# Shaping a minibinder for a halobacterial PadR-like regulator

A loop tyrosine stands out on this target, a PadR-like family transcriptional regulator from Halobacteria: side chains from three helices of the 94-residue starting minibinder converge on it.

Target sequence: MLPLALLYAHEEHQIDGRTRFQKLIFLMQMEGNLENLTPTDTYRFEPYDYGPFSSRLYDDLDAHIERGLIDDSKEKLDEEDDIVKYKYQLKPEGRDFVGEKISDGDIERIVQEAERIVREYGDIRLPDLIDIVYSKYPDYAENSVLR

Starting binder: SRRERREVRRLARRLRRVVEELLERFERRPDRVEEEDLRLLDELDEILDELFDLSYGSDDPEVQERIDVILDDFFGSEASLIIQIRRAEIRENQ

Co-folded model of the target and the binder:
């Protein structure tokens, strides 16, 4: 539910970059009161060298893509250097799915927390976003090799 | 700037080469740490630091976007996860 709610909360229903997706979901879990709502799959983030990371988030994204709720696309920006831009977009079916569930008070609160996260962090460039995560949650920076 | 765009391309190529070499070495000798492995891990850190520095120092939107994509792609990759896991193993066996 969290990935769908985060995409729903974006003005364009879109998140550019899989690492950005990881960091935004992490911030949503750390700064939201999600543990006091209906059961939602939360992710266990590990404090890896480049900050908090959860492999289960990718599994859930793949499941939503297979169900036709999320569209993922990959754009190769430079053929020689194999630089790939990832993009995740909530499809109309995914918007309807979340929209139908908002009348549930707990889902409404999840979407409200996602909206707050998008307002606070959604336009921040990735290097700055990574620095903010480390500054606010130093336990997840313990193994960091980044500055 | 045009110089910064060339530097980004150079850093991206170095990043790819270092990552590929680390993955090949870790597959070939999963139980052993060599001085070259440590050197390559240090070089990886240097490349990432240079990308961060260039991102902060540049006011060119194309440079900023390319660096953001490079970092996002790498940090979210299976390759980076493999390297992170191996680095943690090396730290435990110091």
């Amino acid at each position: 539910m969290l990935p769908l709610a985060l995409l729903y909360a974006h003005e364009e229903h879109q998140i550019d970059g899989r690492t950005r997706f990881q960091k935004l979901i992490f911030l949503m879990q750390m700064e939201g009161n999600l543990e006091n709502l209906t059961p939602t799959d939360t992710y266990r983030f590990e404090p890896y060298d480049y900050g908090p990371f959860s492999s289960r988030l990718y599994d859930d994204l793949d499941a939503h893509i297979e169900r036709g709720l999320i569209d993922d696309s990959k754009e190769k920006l430079d053929e020689e250097d194999d630089i790939v831009k990832y993009k995740y977009q909530l499809k109309p079916e995914g918007r309807d799915f979340v929209g139908e569930k908002i009348s549930d008070g707990d889902i409404e609160r999840i979407v409200q927390e996602a909206e707050r996260i998008v307002r606070e962090y959604g336009d921040i460039r990735l290097p700055d976003l990574i620095d903010i995560v480390y500054s606010k949650y130093p336990d997840y920076a313990e193994n960091s090799v980044l500055r | 700037s045009r110089r910064e765009r060339r530097e980004v391309r150079r850093l991206a190529r170095r990043l790819r080469r270092v990552v590929e070499e680390l993955l090949e070495r870790f597959e070939r000798r999963p139980d052993r740490v060599e001085e070259e492995d440590l050197r390559l891990l240090d070089e990886l850190d240097e490349i990432l630091d240079e990308l961060f520095d260039l991102s902060y120092g540049s006011d060119d939107p194309e440079v900023q976007e390319r660096i953001d994509v490079i970092l996002d792609d790498f940090f979210g990759s299976e390759a980076s996860l493999i390297i992170q896991i191996r680095r943690a193993e090396i730290r435990e066996n110091q």

All structures and binding effects here are computed, not measured. Each mutant is made from the incumbent, the best design so far, and compared with it.

## I90V

Problem: Binder I90, in helix 4, has no steady target contact. How does I90V perform against the incumbent?

Solution: It is predicted to match the incumbent, which stays. Valine makes no steady contact either, so the lost methyl group probably matters little.

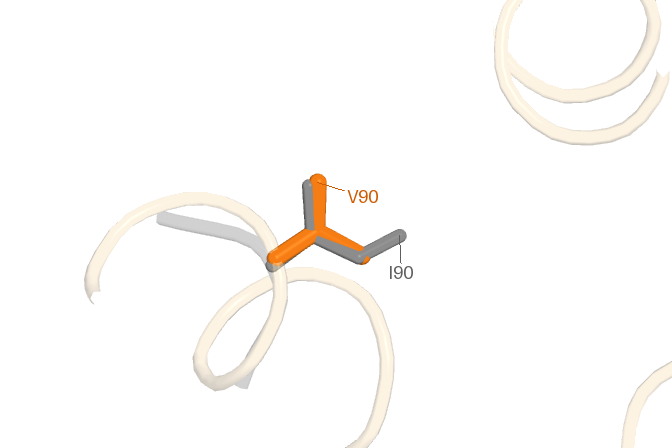
I90V has no target residue near enough to draw; close-ups show old side chains gray, new ones orange and target residues blue. In every panel, a dashed line is a polar contact in that particular model; only those that persist from model to model count as bonds in the text.

## R66M

Problem: Binder R66, in helix 3, forms a salt bridge with target D78. Is R66M likely to harm binding?

Solution: No, it is predicted to be neutral and is not kept. Methionine only grazes target D78 and I83, suggesting that the bridge is dispensable.

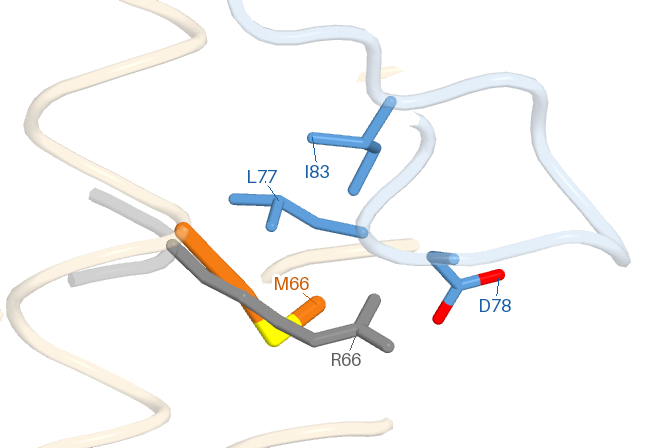
R66M beside target L77, D78 and I83.

## Y56N+D72H+F75S

Problem: Binder Y56 (helix 2) contacts target P127 and D131. In helix 3, D72 hydrogen-bonds to the target's R18–R20 backbone, and F75 rests against target T19, Y50, I130 and L146. Does Y56N+D72H+F75S make a stronger partner?

Solution: No, it is predicted to be far weaker and is discarded. The binder cannot be placed reliably. Losing two aromatic rings while altering a backbone-binding residue may be too disruptive, but no single mutation can be blamed.

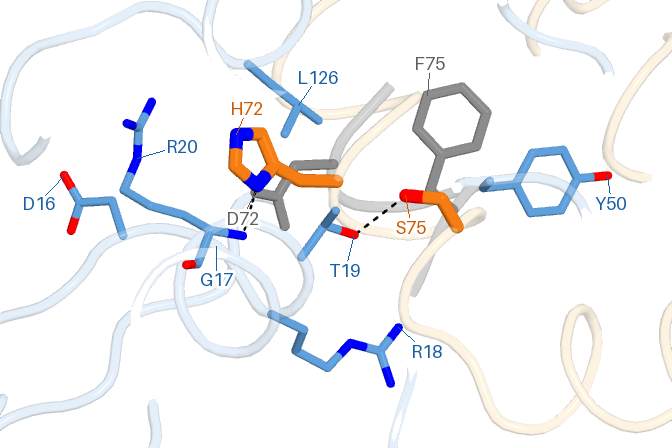
D72H and F75S with target R18, T19, R20 and Y50.

## F75M

Problem: Binder F75 sits among target T19, Y50, I130 and L146. How does F75M alone stack up?

Solution: It comes out ahead in predicted binding and becomes the incumbent. Methionine touches the same residues, and its flexible chain may fit this largely hydrophobic pocket better than a rigid ring. Binder L71 also gains contact with target P127.

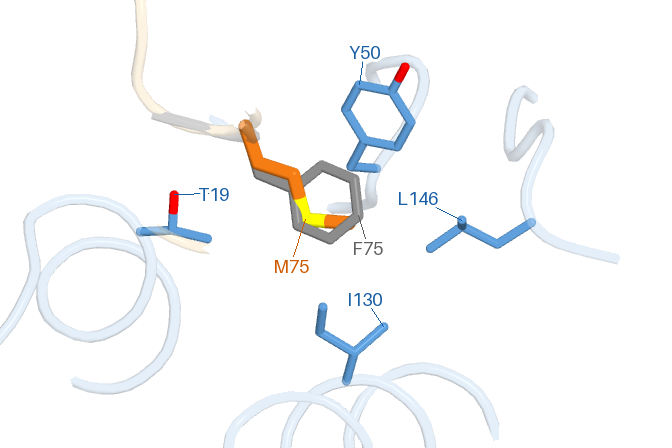
F75M among target T19, Y50, I130 and L146.

## G76S

Problem: The backbone of binder G76, in helix 3, hydrogen-bonds to target R18, T19 and Y58. How does G76S affect the binder?

Solution: It is expected to match the incumbent, so glycine stays. Serine leans on target R18 without those bonds, and binder D73 loses its bridge to R18. New contacts elsewhere may compensate.

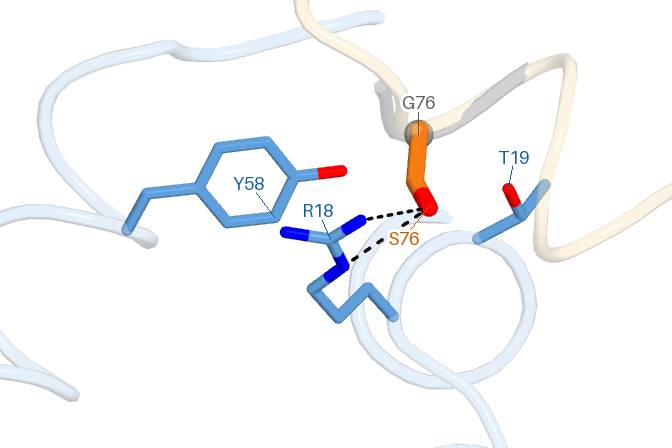
G76S with target R18, T19 and Y58.

## D49E+L81P+R87I

Problem: Binder D49 (helix 2) brushes target V145 and L146. In helix 4, L81 lies against target Y48 and F53, while R87 bridges to target D49 and touches V145. Is D49E+L81P+R87I likely to be harmful?

Solution: No, the prediction is neutral, and the incumbent stays. E49 remains peripheral, P81 retains target F53, and I87 skims target D49 and Y50. The lost salt bridge seems nonessential in this combination.

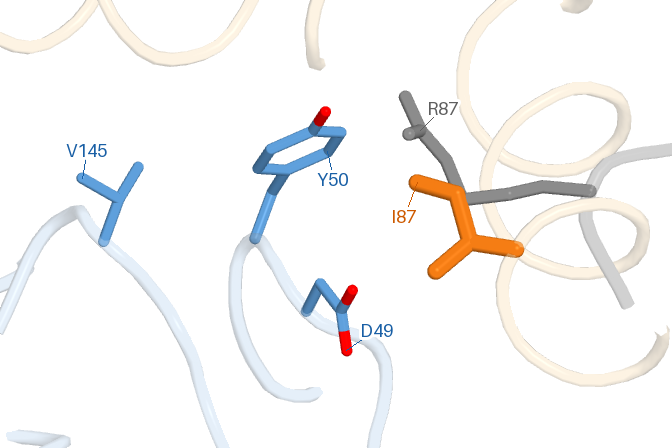
R87I near target D49, Y50 and V145.

## S55A+Y56H+D73N

Problem: In helix 2, binder S55 bonds through its backbone to target R125, and Y56 bonds to target P127 and D131. Binder D73 (helix 3) bridges to target R18. Does S55A+Y56H+D73N give a stronger partner?

Solution: No, an equivalent one is predicted, and it is set aside. A55 touches target P127, H56 keeps the D131 bond, and N73 turns to target Y86 and the V84 backbone. These contacts plausibly offset the losses.

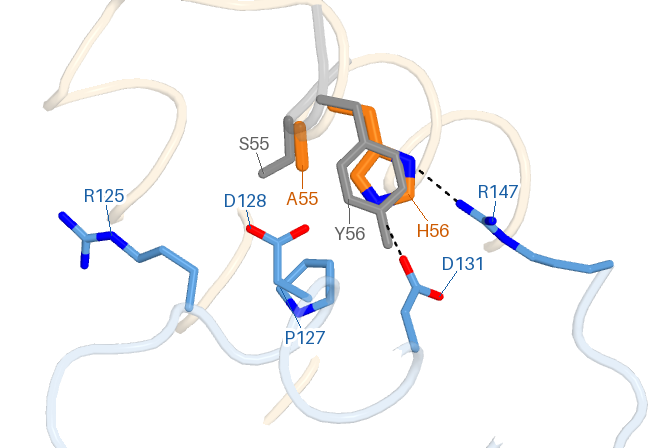
Y56H and S55A with target R125, P127 and D131.

## D72N

Problem: Binder D72 hydrogen-bonds to the target's R18–R20 backbone and touches target G17, T19 and L126. Where does D72N stand against the incumbent?

Solution: It is ahead in modelled binding and is carried forward with F75M. Asparagine keeps the bonds to target T19 and R20, while binder Q64 gains one to target R125. A neutral amide may cost less to bury than a charged carboxylate.

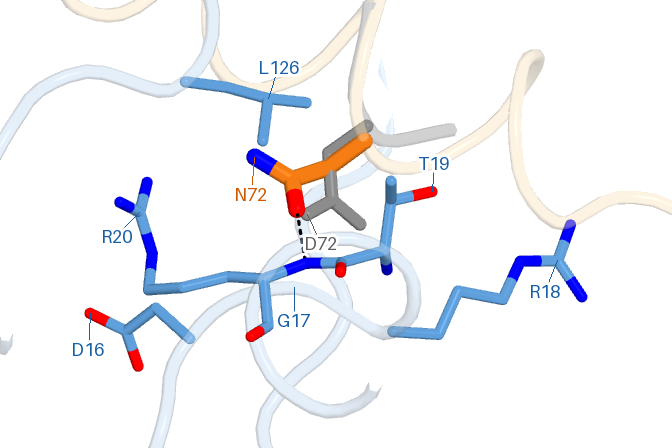
D72N beside target G17, T19, R20 and L126.

## F52Y+R66K+L81P

Problem: Binder F52 (helix 2) contacts target P127 and L146, R66 meets target D78 and I83, and L81 covers target Y48 and F53. How does F52Y+R66K+L81P perform?

Solution: It is predicted to underperform by a wide margin and is dropped. Y52 and K66 keep their partners, while P81 makes only glancing contact. Proline can strain a helix, but an earlier mutant tolerates L81P, so the cause remains unclear.

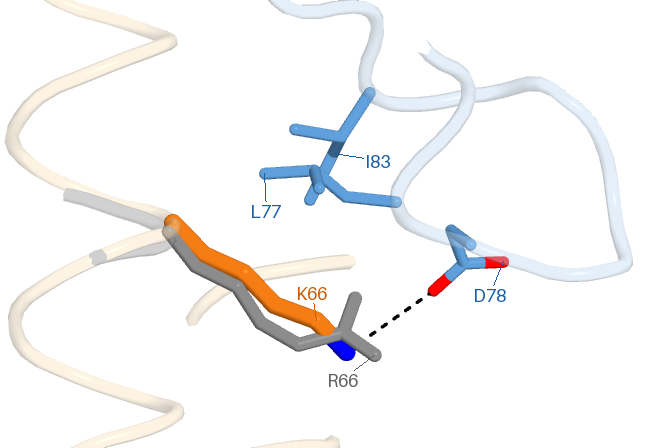
R66K near target L77, D78 and I83.

## L48V+D49N+D73N

Problem: Binder L48 (helix 2) touches target Y50 and L146, binder D49 touches target R147, and D73 engages target R18 and Y86. Is L48V+D49N+D73N likely to hurt binding?

Solution: No, it is computed to be neutral and is not adopted. V48 hardly reaches its partners, while N49 and N73 bond to the target backbone at R147 and V84 respectively. Gains and losses may cancel.

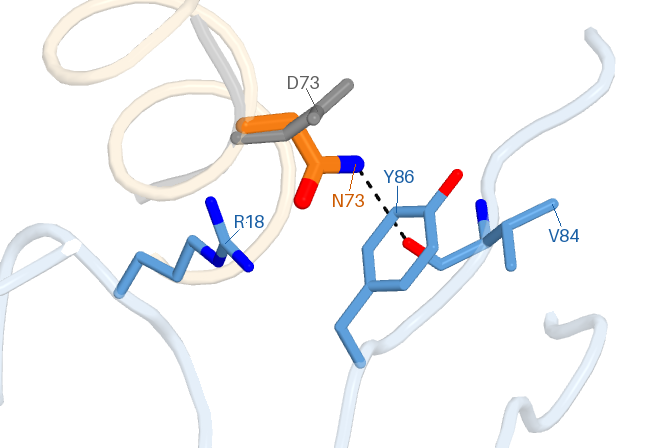
D73N with target R18, V84 and Y86.

## L48H+F74I+R87Y

Problem: Binder L48 and F74 (helix 3) both press on target Y50, and R87 pairs with target D49. Does L48H+F74I+R87Y offer a stronger partner?

Solution: No, a much weaker one is predicted, and the incumbent stays. H48 hydrogen-bonds to target Y50, I74 loses steady contact, and Y87 trades the salt bridge for packing. Binder M75 also loses target T19 and I130, so together the mutations may disturb the hydrophobic cluster.

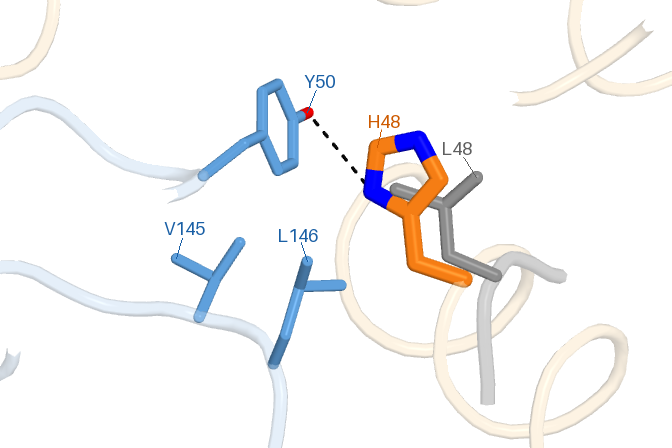
L48H beside target Y50, V145 and L146.

## D45S+R87G+R91E

Problem: Binder D45 (helix 2) and R87 touch target V145. R87 also bridges to target D49, which binder R91 (helix 4) grazes. How does D45S+R87G+R91E compare?

Solution: It falls far behind in predicted binding and is rejected. S45 scarcely reaches target V145, and G87 and E91 make no lasting contact. Lost packing, a helix-loosening glycine and added negative charge near target D49 could all contribute.

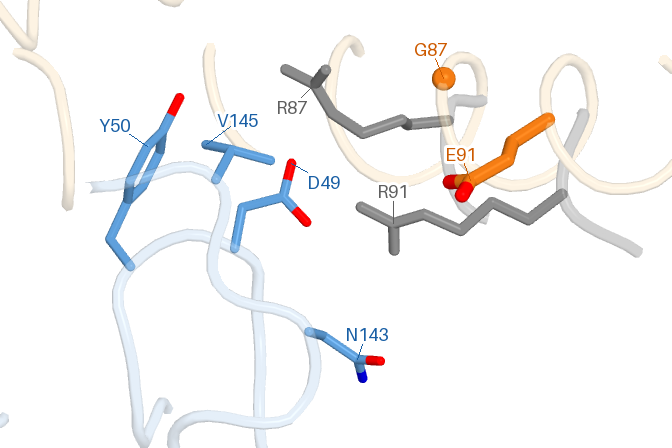
R87G and R91E with target D49, N143 and V145.

## D49N

Problem: Binder D49 rests against target R147. What does D49N do alone?

Solution: It is predicted to match the incumbent, which stays. Asparagine adds bonds to the target backbone at V145 and R147, perhaps offset by binder L48 losing target L146.

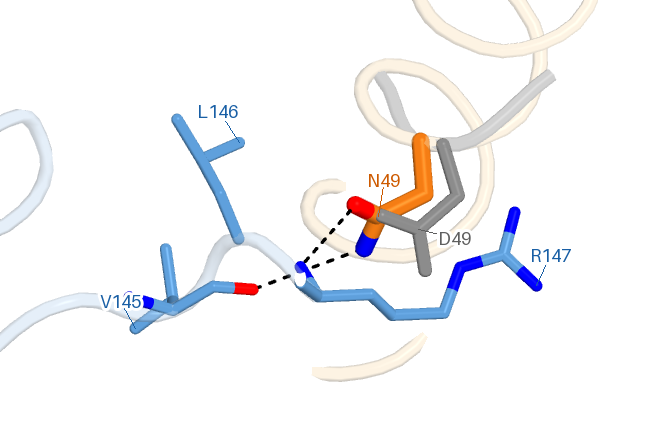
D49N with target V145, L146 and R147.

## L48V

Problem: Binder L48 lies against target Y50 and L146. Is L48V alone likely to be harmful?

Solution: No, it is expected to be neutral, and leucine stays. The shorter valine only brushes both residues, suggesting that close packing here is optional.

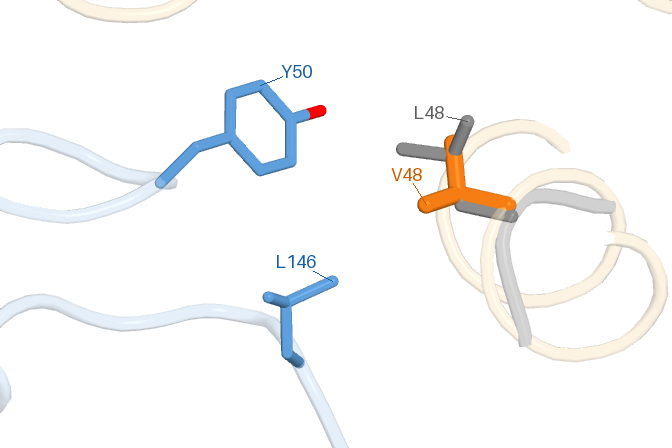
L48V beside target Y50 and L146.

## A12L+E35R+D49N

Problem: Binder A12 (helix 1) and E35 (helix 2) lack steady target contacts, while binder D49 touches target R147. Does A12L+E35R+D49N yield a stronger partner?

Solution: Yes, it is predicted to be stronger and becomes the incumbent. L12 reaches target I83, R35 has no steady contact, and N49 bonds to the target's V145 and R147 backbone. Binder R16 gains bonds to the target's D81 and D82 backbone, and binder D53 bridges to target R147. Since D49N alone is neutral, leucine's hydrophobic contact is a plausible contributor, though no mutant isolates it.

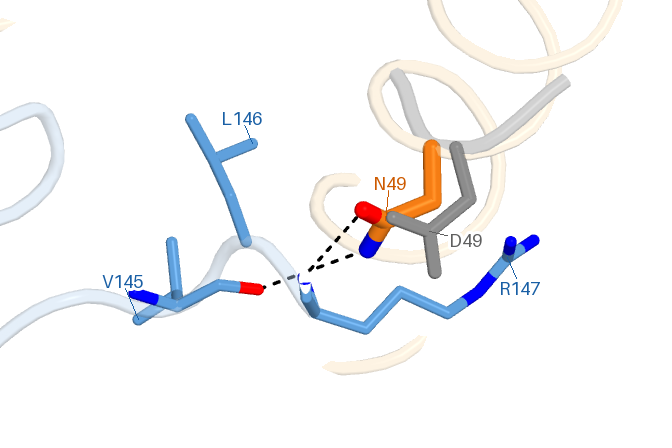
D49N near target V145, L146 and R147.

## N72S

Problem: Binder N72 touches target G17 and L126 and bonds to the target's T19 and R20 backbone. How does N72S stack up?

Solution: It is behind in predicted binding, so asparagine stays. Serine keeps only its backbone bond to target T19, and binder D73 loses target R18. Serine is probably too short to replace the amide.

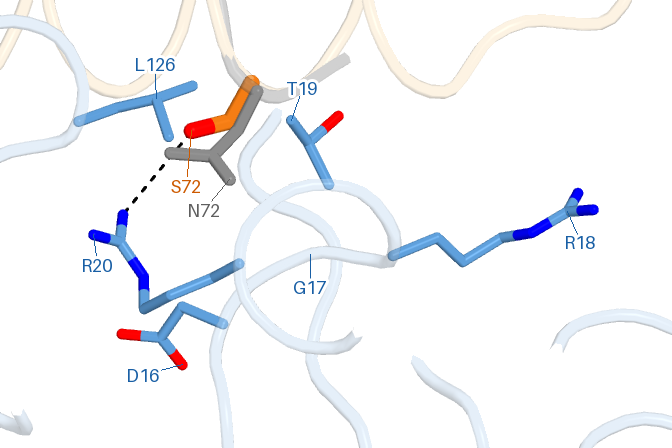
N72S with target G17, T19, R20 and L126.

## What this target wants from a binder

The overall best design carries A12L+E35R+D49N+D72N+F75M. It is predicted to bind far better than the start, with a confidently modelled interface.

Final binder: SRRERREVRRLLRRLRRVVEELLERFERRPDRVEREDLRLLDELDEILNELFDLSYGSDDPEVQERIDVILNDFMGSEASLIIQIRRAEIRENQ

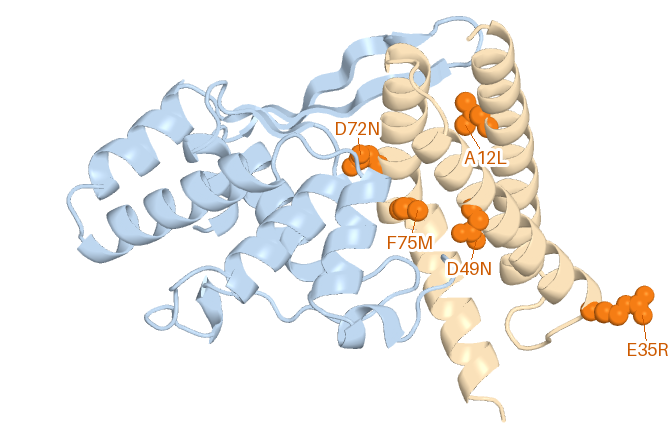
The final complex, with the target pale blue, the binder pale orange and mutated side chains as orange spheres.

The predictions favor an interface centred on binder helix 3. Asparagine at 72, preferred over aspartate or serine, bonds to the target's T19–R20 backbone. Methionine at 75, preferred over phenylalanine, occupies the pocket beside target Y50. Binder F52, F74, L81 and Q84 supply surrounding packing. Leucine at 12 and asparagine at 49 extend the contacts, though their predicted benefit appears only in combination, alongside E35R.

The predictions tolerate smaller hydrophobic residues at binder positions 48 and 90, and in some mutants the loss of a salt bridge from 66, 73 or 87. They disfavor shortening 72 to serine, changing 56, 72 and 75 together, and combinations that rework the packing around target Y50 or remove both arginines facing target D49. F52Y+R66K+L81P is also best avoided, even though most of its contacts survive.